A binder for the PTS system cellobiose-specific transporter subunit IIA faces a problem of mixed chemistry. The site is largely helical, and its hydrophobic side chains lie among glutamates, asparagines and other polar groups. Covering the former sheds water favorably, while covering the latter can be costly unless they find new partners.

Target sequence: MNPEEVQVAAFEIILNSGNGRTVIHEAFAAMREGNYEDAAQKLEEANDEILLAHQAQTRLLQEYAGGTEIKIEIIMVHAQDHLMTTMTLREVALEMLELYKKVG

Starting binder sequence: SRLLRRLASLFEKARRRAKNLTDEEQRMVDDARDALQRRIDDDDDDDDDDDDDDKKLIRIVTAIALYLVSKRGDAGYPF

Backbone model:
């Protein structure tokens, strides 16, 4: 894989993870307002964005498994942090939604 | 090339979500979009583009795109 392909793949992961994170924050706002159905819908939308980022990561892993040399740059490390923390944040947000339903 | 078209799609997605751009930032974004489209349009008659100018364009457009992610307008994760 040439460096430009790695850079664009990393950006794809960052962009889609970031989009998912924004939607997760919108879900938290909806929870605070008592709009639990809207919050749930936003968490599904966030999952769709996370899937796009995960698919980009899966394509990289498939290239690697096929024997392609992939040189890791710091943008790719940053991209992994975006993906993993956003996935975790969505899991926490799902639990927070259930808590809000009980206390609201 | 496939890479240029992929980057253009991602750049547009980043542009749609960016907020609070200055006039200078908006000009930079518009220039990057136009440069990328011109290279895509020029690619219609050729097989592949190994040009060092394309490598530079991809790096510049990617940098601008990462900056656009930082301009999403929420307390989201910084670039």
């Amino acid at each position: 894989m040439n460096p430009e392909e790695v850079q664009v793949a990393a950006f794809e992961i960052i962009l889609n993870s970031g989009n998912g994170r924004t939607v997760i924050h919108e879900a938290f706002a909806a929870m605070r307002e008592g709009n639990y159905e809207d919050a749930a819908q936003k968490l599904e939308e966030a999952n769709d964005e996370i899937l796009l980022a995960h698919q980009a990561q899966t394509r990289l892993l498939q290239e690697y498994a096929g024997g392609t040399e992939i040189k890791i740059e710091i943008i790719m490390v940053h991209a992994q942090d975006h993906l993993m923390t956003t996935m975790t944040l969505r899991e926490v947000a799902l639990e927070m939604l259930e808590l809000y339903k009980k206390v609201g | 090339s496939r890479l240029l078209r992929r980057l253009a799609s991602l750049f547009e997605k980043a542009r749609r979500r960016a907020k609070n751009l200055t006039d200078e930032e908006q000009r930079m974004v518009d220039d990057a979009r136009d440069a990328l489209q011109r290279r895509i349009d020029d690619d219609d008659d050729d097989d592949d583009d190994d040009d060092d100018d394309d490598k530079k364009l991809i790096r510049i457009v990617t940098a601008i795109a990462l900056y656009l992610v930082s301009k999403r307008g929420d307390a989201g994760y910084p670039f």

All structures and outcomes here are computed predictions, and none has been checked by experiment. Each candidate carries one or more swaps in the binder and is compared with the baseline, the best design up to that point.

Would V69K be expected to tighten or loosen the grip on the target?

Result: Loosen it, by prediction. In the starting design, V69 on the binder's third helix rests against target F11. The candidate cannot be placed reliably on the target, so its contacts are unknown. A plausible inference is that a charged lysine makes a poor neighbor for an aromatic ring that valine had helped to cover.

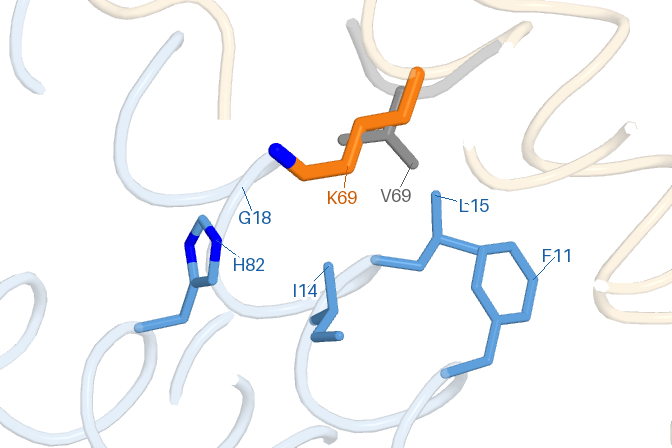
V69K is shown near target F11, I14, L15, G18 and H82, with the old side chain gray, the new one orange and target residues blue. Throughout, dashed lines are the polar contacts of just the one model drawn; the discussion ignores those that don't recur across predictions.

Pick the word for the predicted binding of K13R/L66A/R72N: stronger or weaker?

Result: Weaker. In the baseline, K13 on the first helix touches target L15, hydrogen-bonds to N16 and forms a salt bridge with E49. On the third helix, binder L66 meets target F11 and I75, while binder R72 hydrogen-bonds to target N19, T22 and the G18 backbone. No dependable binding geometry emerges. Arginine keeps lysine's charge, but alanine and asparagine shorten their positions' reach, and any of these swaps could be responsible.

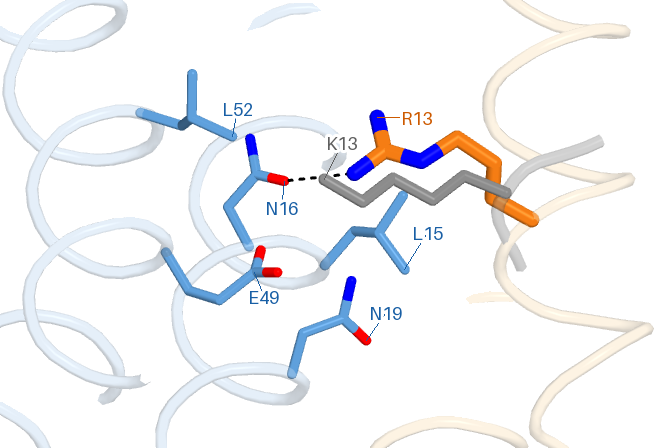
K13R is shown with target L15, N16, N19, E49 and L52.

Would L10R/L66A/D74F count as affinity-maturing in the model?

Result: No, predicted affinity erodes sharply. Binder L10 lies against target F11, E12 and L15, and binder D74, in a loop, hydrogen-bonds to target T22. The candidate's placement is uncertain. Adding charge at position 10 while trimming L66 probably spoils the cover over target F11, and phenylalanine cannot make aspartate's side-chain hydrogen bond.

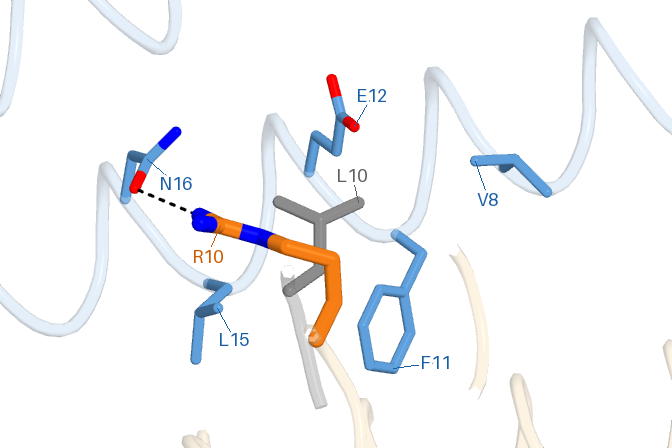
L10R is shown with target V8, F11, E12, L15 and N16.

Assuming K55N/A65V/Y77E were built, would it be expected to beat the baseline at binding?

Result: Probably not; it is predicted to fall far short. In the baseline, binder K55 touches target E4, A65 touches target F11, and Y77 leans on target R21 and H82. The model offers no trustworthy arrangement for the candidate. Losing a positive charge near a glutamate, crowding F11 and removing an aromatic ring are all possible costs, and this comparison cannot separate them.

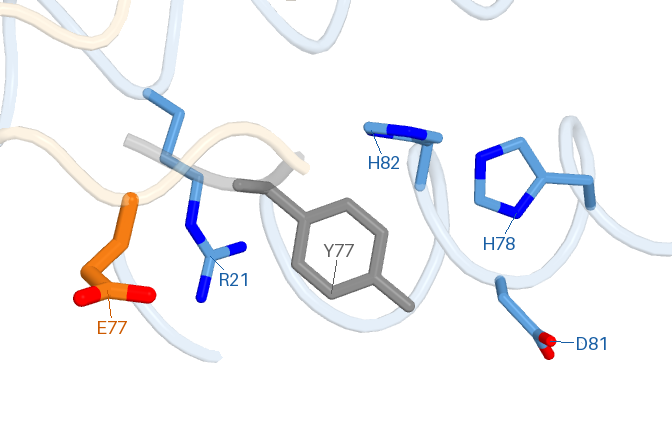
Y77E, laid onto the earlier design's pose, is shown with target R21, H78, D81 and H82.

Does T62I/F79V weaken predicted binding?

Result: No, it strengthens it. On the third helix, T62 only grazes target Q7, V8 and F11, whereas I62 settles against Q7 and V8. Replacing a hydroxyl with more hydrocarbon plausibly suits that spot. At the binder's tail, F79 brushes target H78, and V79 brushes H78 and H82. The gain comes despite losing binder R59's salt bridge to target E4 and binder L66's contact with target I75. Isoleucine is the likelier contributor, though it is not tested alone. Both swaps enter the baseline.

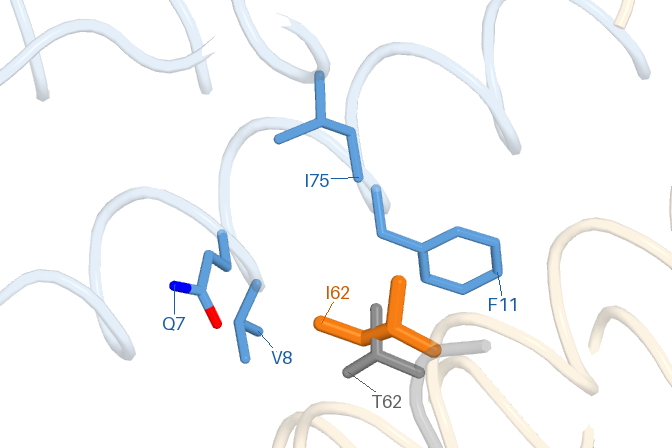
T62I is shown with target Q7, V8, F11 and I75.

Consider L3Q/I62K. Does it raise, lower or preserve predicted binding?

Result: Lowers it greatly. Binder L3, on the first helix, rests on target E4, E5 and V8, and binder I62 meets V8 too. The candidate finds no reliable seat. Both swaps bring polar groups toward that valine, which suggests that it needs nonpolar neighbors despite the acids nearby.

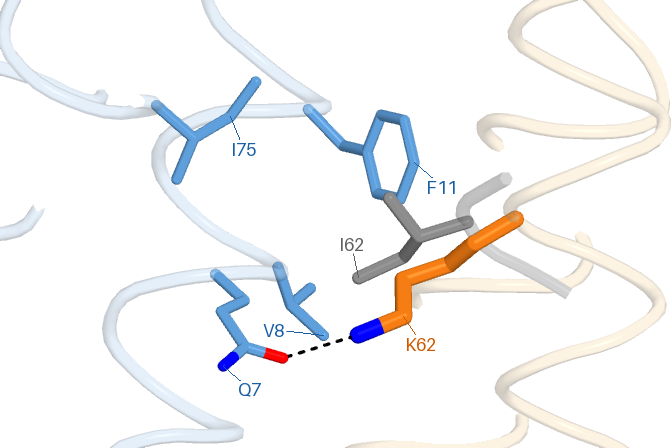
I62K is shown with target Q7, V8, F11 and I75.

In the model, would R72H tighten or loosen the grip?

Result: Tighten it, the prediction says. In the current baseline R72 lies against target G18, while H72 holds no consistent target contact, so the position's own contacts do not explain the gain. Elsewhere, binder L7 gains target F11, A14 gains target L15, and R17 gains a hydrogen bond to target N19. Binder R17 loses its salt bridge to target E49, and V69 leaves target F11. Perhaps the shorter side chain lets the first helix seat better. R72H is carried forward.

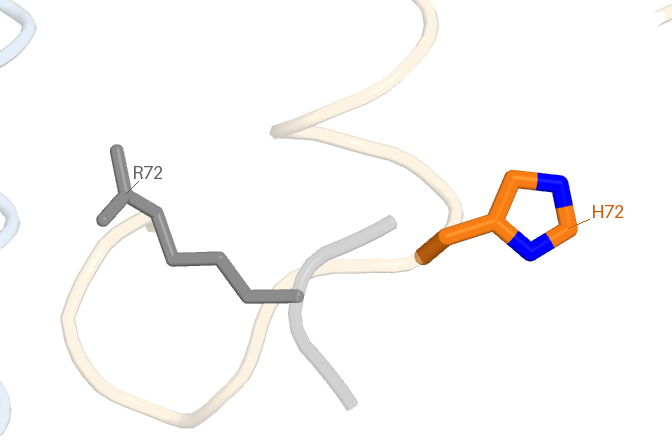
R72H is shown with the old binder laid onto the new pose and no target residue near enough to draw.

Which word fits the computed binding of L3F/I58L: stronger or weaker?

Result: Weaker, by a wide margin. Binder F3 touches target E4, E5 and V8 just as leucine does, and L58, on the third helix, keeps target E4 and adds Q7. Binder R6 gains target V8, but I62 loses it. These modest shifts hardly account for so large a drop, although the bulky ring or the altered branching may disturb the fit around V8.

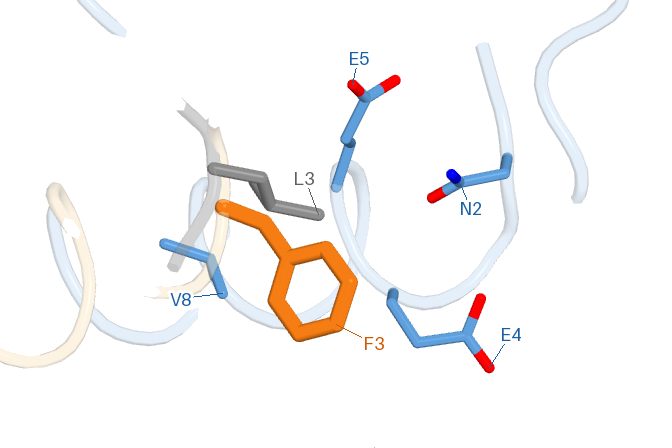
L3F is shown with target N2, E4, E5 and V8.

Would R17Q/A65G/P78N be predicted to mature affinity?

Result: Yes, modelled affinity improves. Binder R17 hydrogen-bonds to target N19 and T22, and Q17 keeps only the N19 bond. G65 retains just a trace of alanine's contact with target F11, and N78 skims target H82 where proline rested on R21 and H82.

Each swapped position thus touches less, but binder V69 now reaches target L15, and H72 lies against and hydrogen-bonds to target N19. Binder A14 loses target L15, and D74 loses target T22. The third helix may be settling more favorably, though no single swap can take the credit. All three join the baseline.

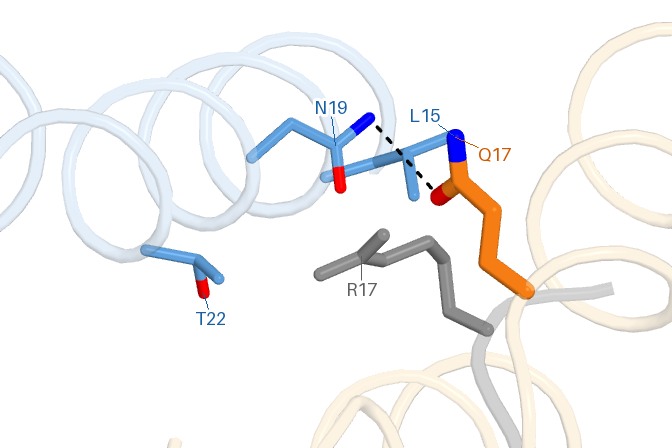
R17Q is shown with target L15, N19 and T22.

If Q17G were built, would it be expected to outbind the baseline?

Result: Probably not; the two are predicted to be about even. Glycine gives up glutamine's hydrogen bond to target N19, and binder H72 no longer rests against that asparagine. The Q17 bond therefore seems to be worth little, perhaps because water can replace it. The baseline keeps Q17.

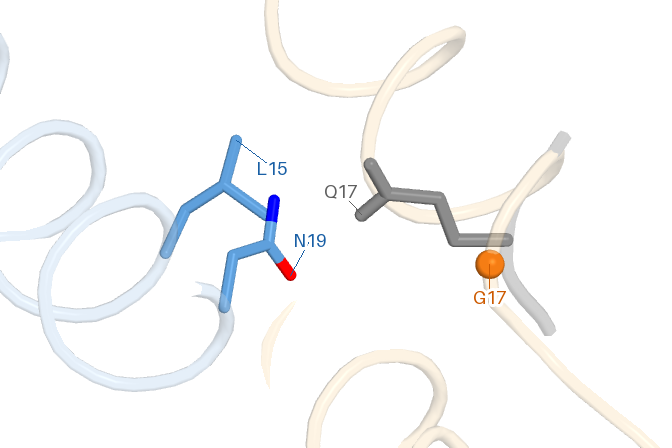
Q17G is shown with target L15 and N19.

Does D42A/G73S weaken binding in the model?

Result: No, predicted binding looks unaffected. Position 42, on the binder's second helix, has no lasting target contact as either residue. In the loop after the third helix, S73 lightly touches target T22 where glycine had no regular partner, and binder N78 gains a hydrogen bond to the target G18 backbone. These additions bring no clear benefit, and neither swap is adopted.

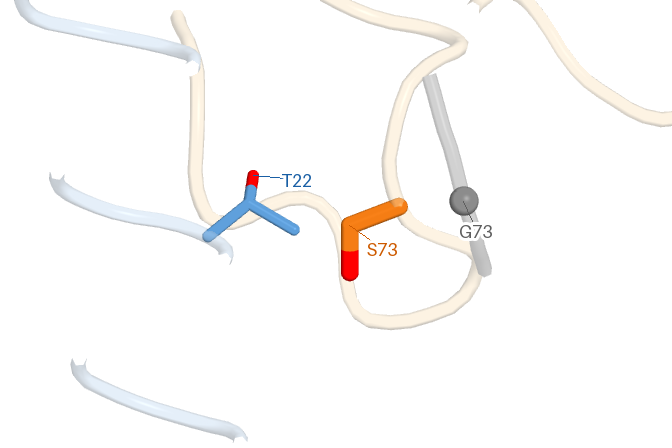
G73S is shown with target T22.

Take L3V/L10G/K13N. Is binding predicted to rise, fall or hold?

Result: Fall steeply. All three swaps shrink side chains on the first helix. V3 no longer reaches target V8, and G10 scarcely meets target F11 and L15. N13 keeps target L15 but lacks lysine's hydrogen bond to N16 and salt bridge to E49. Binder A14 and Q17 pick up contacts with target L15, while V69 loses it and H72 loses target N19. Stripping away both nonpolar cover and polar pairing probably explains the drop.

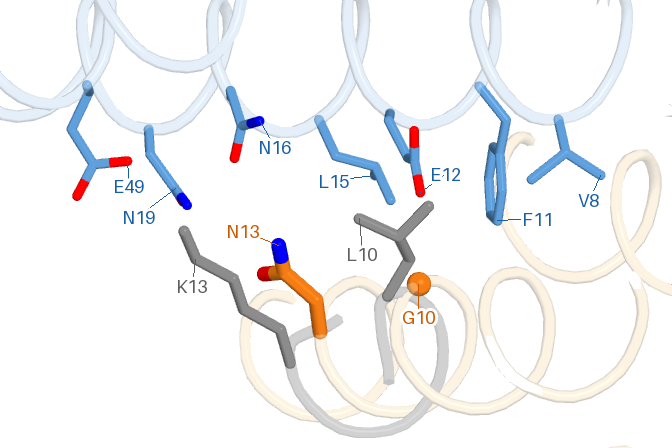
K13N and L10G are shown with target V8, F11, E12, L15, N16, N19 and E49.

Would L10K/R59L/Y77L be expected to tighten or loosen the grip?

Result: Loosen it considerably, by prediction. K10 touches target F11, E12 and L15 as leucine does, but brings a charge to a largely nonpolar patch. Binder position 59 trades a salt bridge with target E73 for contact with target Q7. L77 only grazes target R21, whereas tyrosine rests on R21 and H25. A new hydrogen bond from binder H72 to target T22 evidently does not offset these changes.

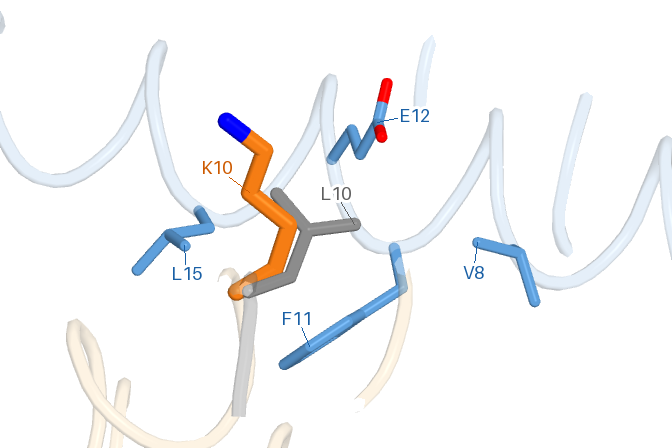
L10K is shown with target V8, F11, E12 and L15.

Choose the word for the modelled binding of L3F/L7F/L10K: stronger or weaker?

Result: Much weaker. In the baseline these leucines line the first helix, together covering target V8, F11 and L15, with L7 spanning V8 and F11. The candidate's position on the target is unresolved. Two large rings and a charge may be more than this surface can accommodate.

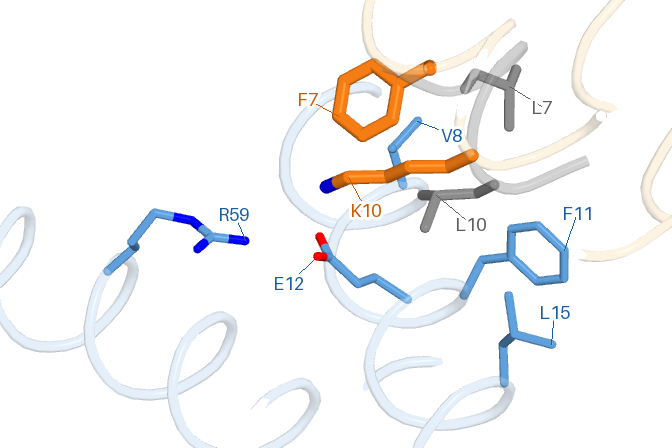
L10K and L7F, laid onto the earlier design's pose, are shown with target V8, F11, E12, L15 and R59.

Would D43S/D50L/G73S be an affinity-maturing change, as computed?

Result: Yes, predicted affinity rises. Among these loop positions, 43 has no steady target partner before or after, while L50 gains a contact with target E4 that aspartate lacks. S73 again brushes target T22, and binder N78 again bonds to the target G18 backbone. Since G73S brought no clear gain alongside D42A, the aspartate swaps are the likelier cause. Removing negative charge may ease the approach to an acidic surface, and leucine can lie along glutamate's carbon chain. All three swaps are kept.

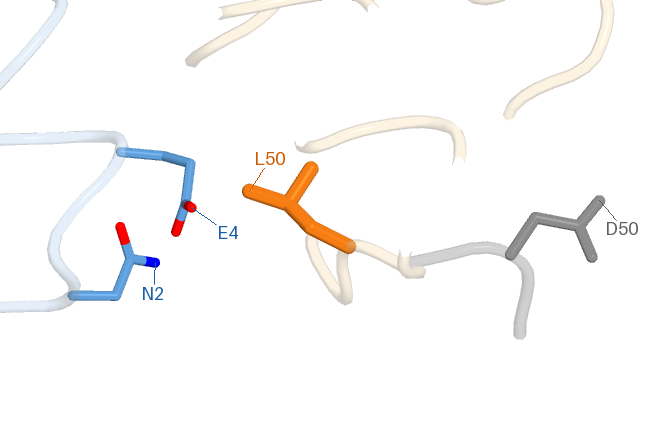
D50L is shown with target N2 and E4, the old binder laid onto the new pose.

Assuming L7I/L10I/L50F were built, would it be expected to bind better than the baseline?

Result: Probably not; the model puts it far behind. I7 still meets target V8 and F11, I10 meets target F11, E12 and L15, and F50 meets target E4. Binder R6 even gains target V8. The contacts leave the loss unexplained, but isoleucine branches closer to the backbone than leucine and may fit or support the helix less well.

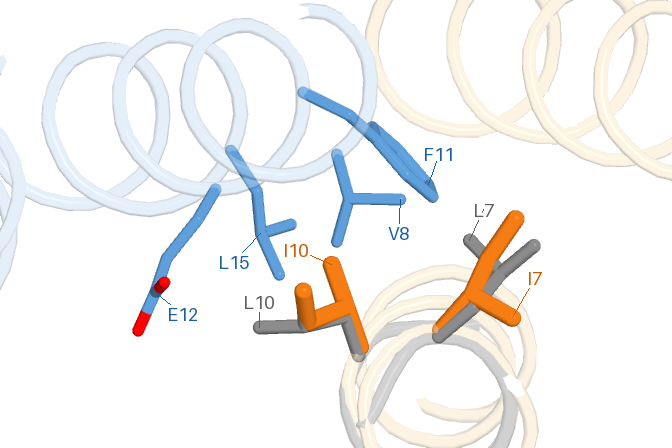
L10I and L7I are shown with target V8, F11, E12 and L15.

The best design overall carries R17Q/D43S/D50L/T62I/A65G/R72H/G73S/P78N/F79V. It is predicted to bind far better than the starting design, and its interface is modelled with confidence.

Final binder sequence: SRLLRRLASLFEKARRQAKNLTDEEQRMVDDARDALQRRIDDSDDDDDDLDDDDKKLIRIVIAIGLYLVSKHSDAGYNV

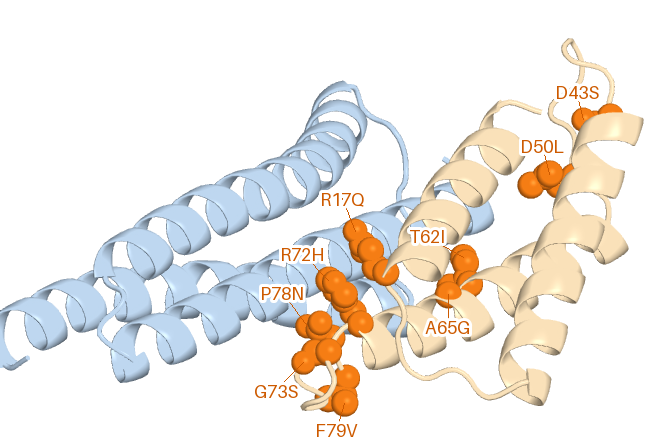
The final complex is shown with the target pale blue, the binder pale orange and side chains that differ from the start as orange spheres.

The predictions favor a binder that covers target V8, F11, I14 and L15 with well-fitted aliphatic side chains: leucines at binder positions 3, 7 and 10, together with I62, L66 and V69. Around that core, they favor keeping binder K13 paired with target N16 and E49, and R6 with target E12. Target E4 is flanked by binder L3, L50, K55 and I58. At the other end, the best design sets compact polar H72 and N78 against target G18, N19 and T22, and aromatic Y77 against target H25. A small residue at binder position 65 is accommodated, and the side chain at 17 appears dispensable.

The predictions argue against putting charge into the nonpolar core at binder positions 10, 62 or 69, and against shrinking, enlarging or rebranching the first helix's leucines. Only V69K tests one of these cautions alone, so the others are inferences from combined swaps.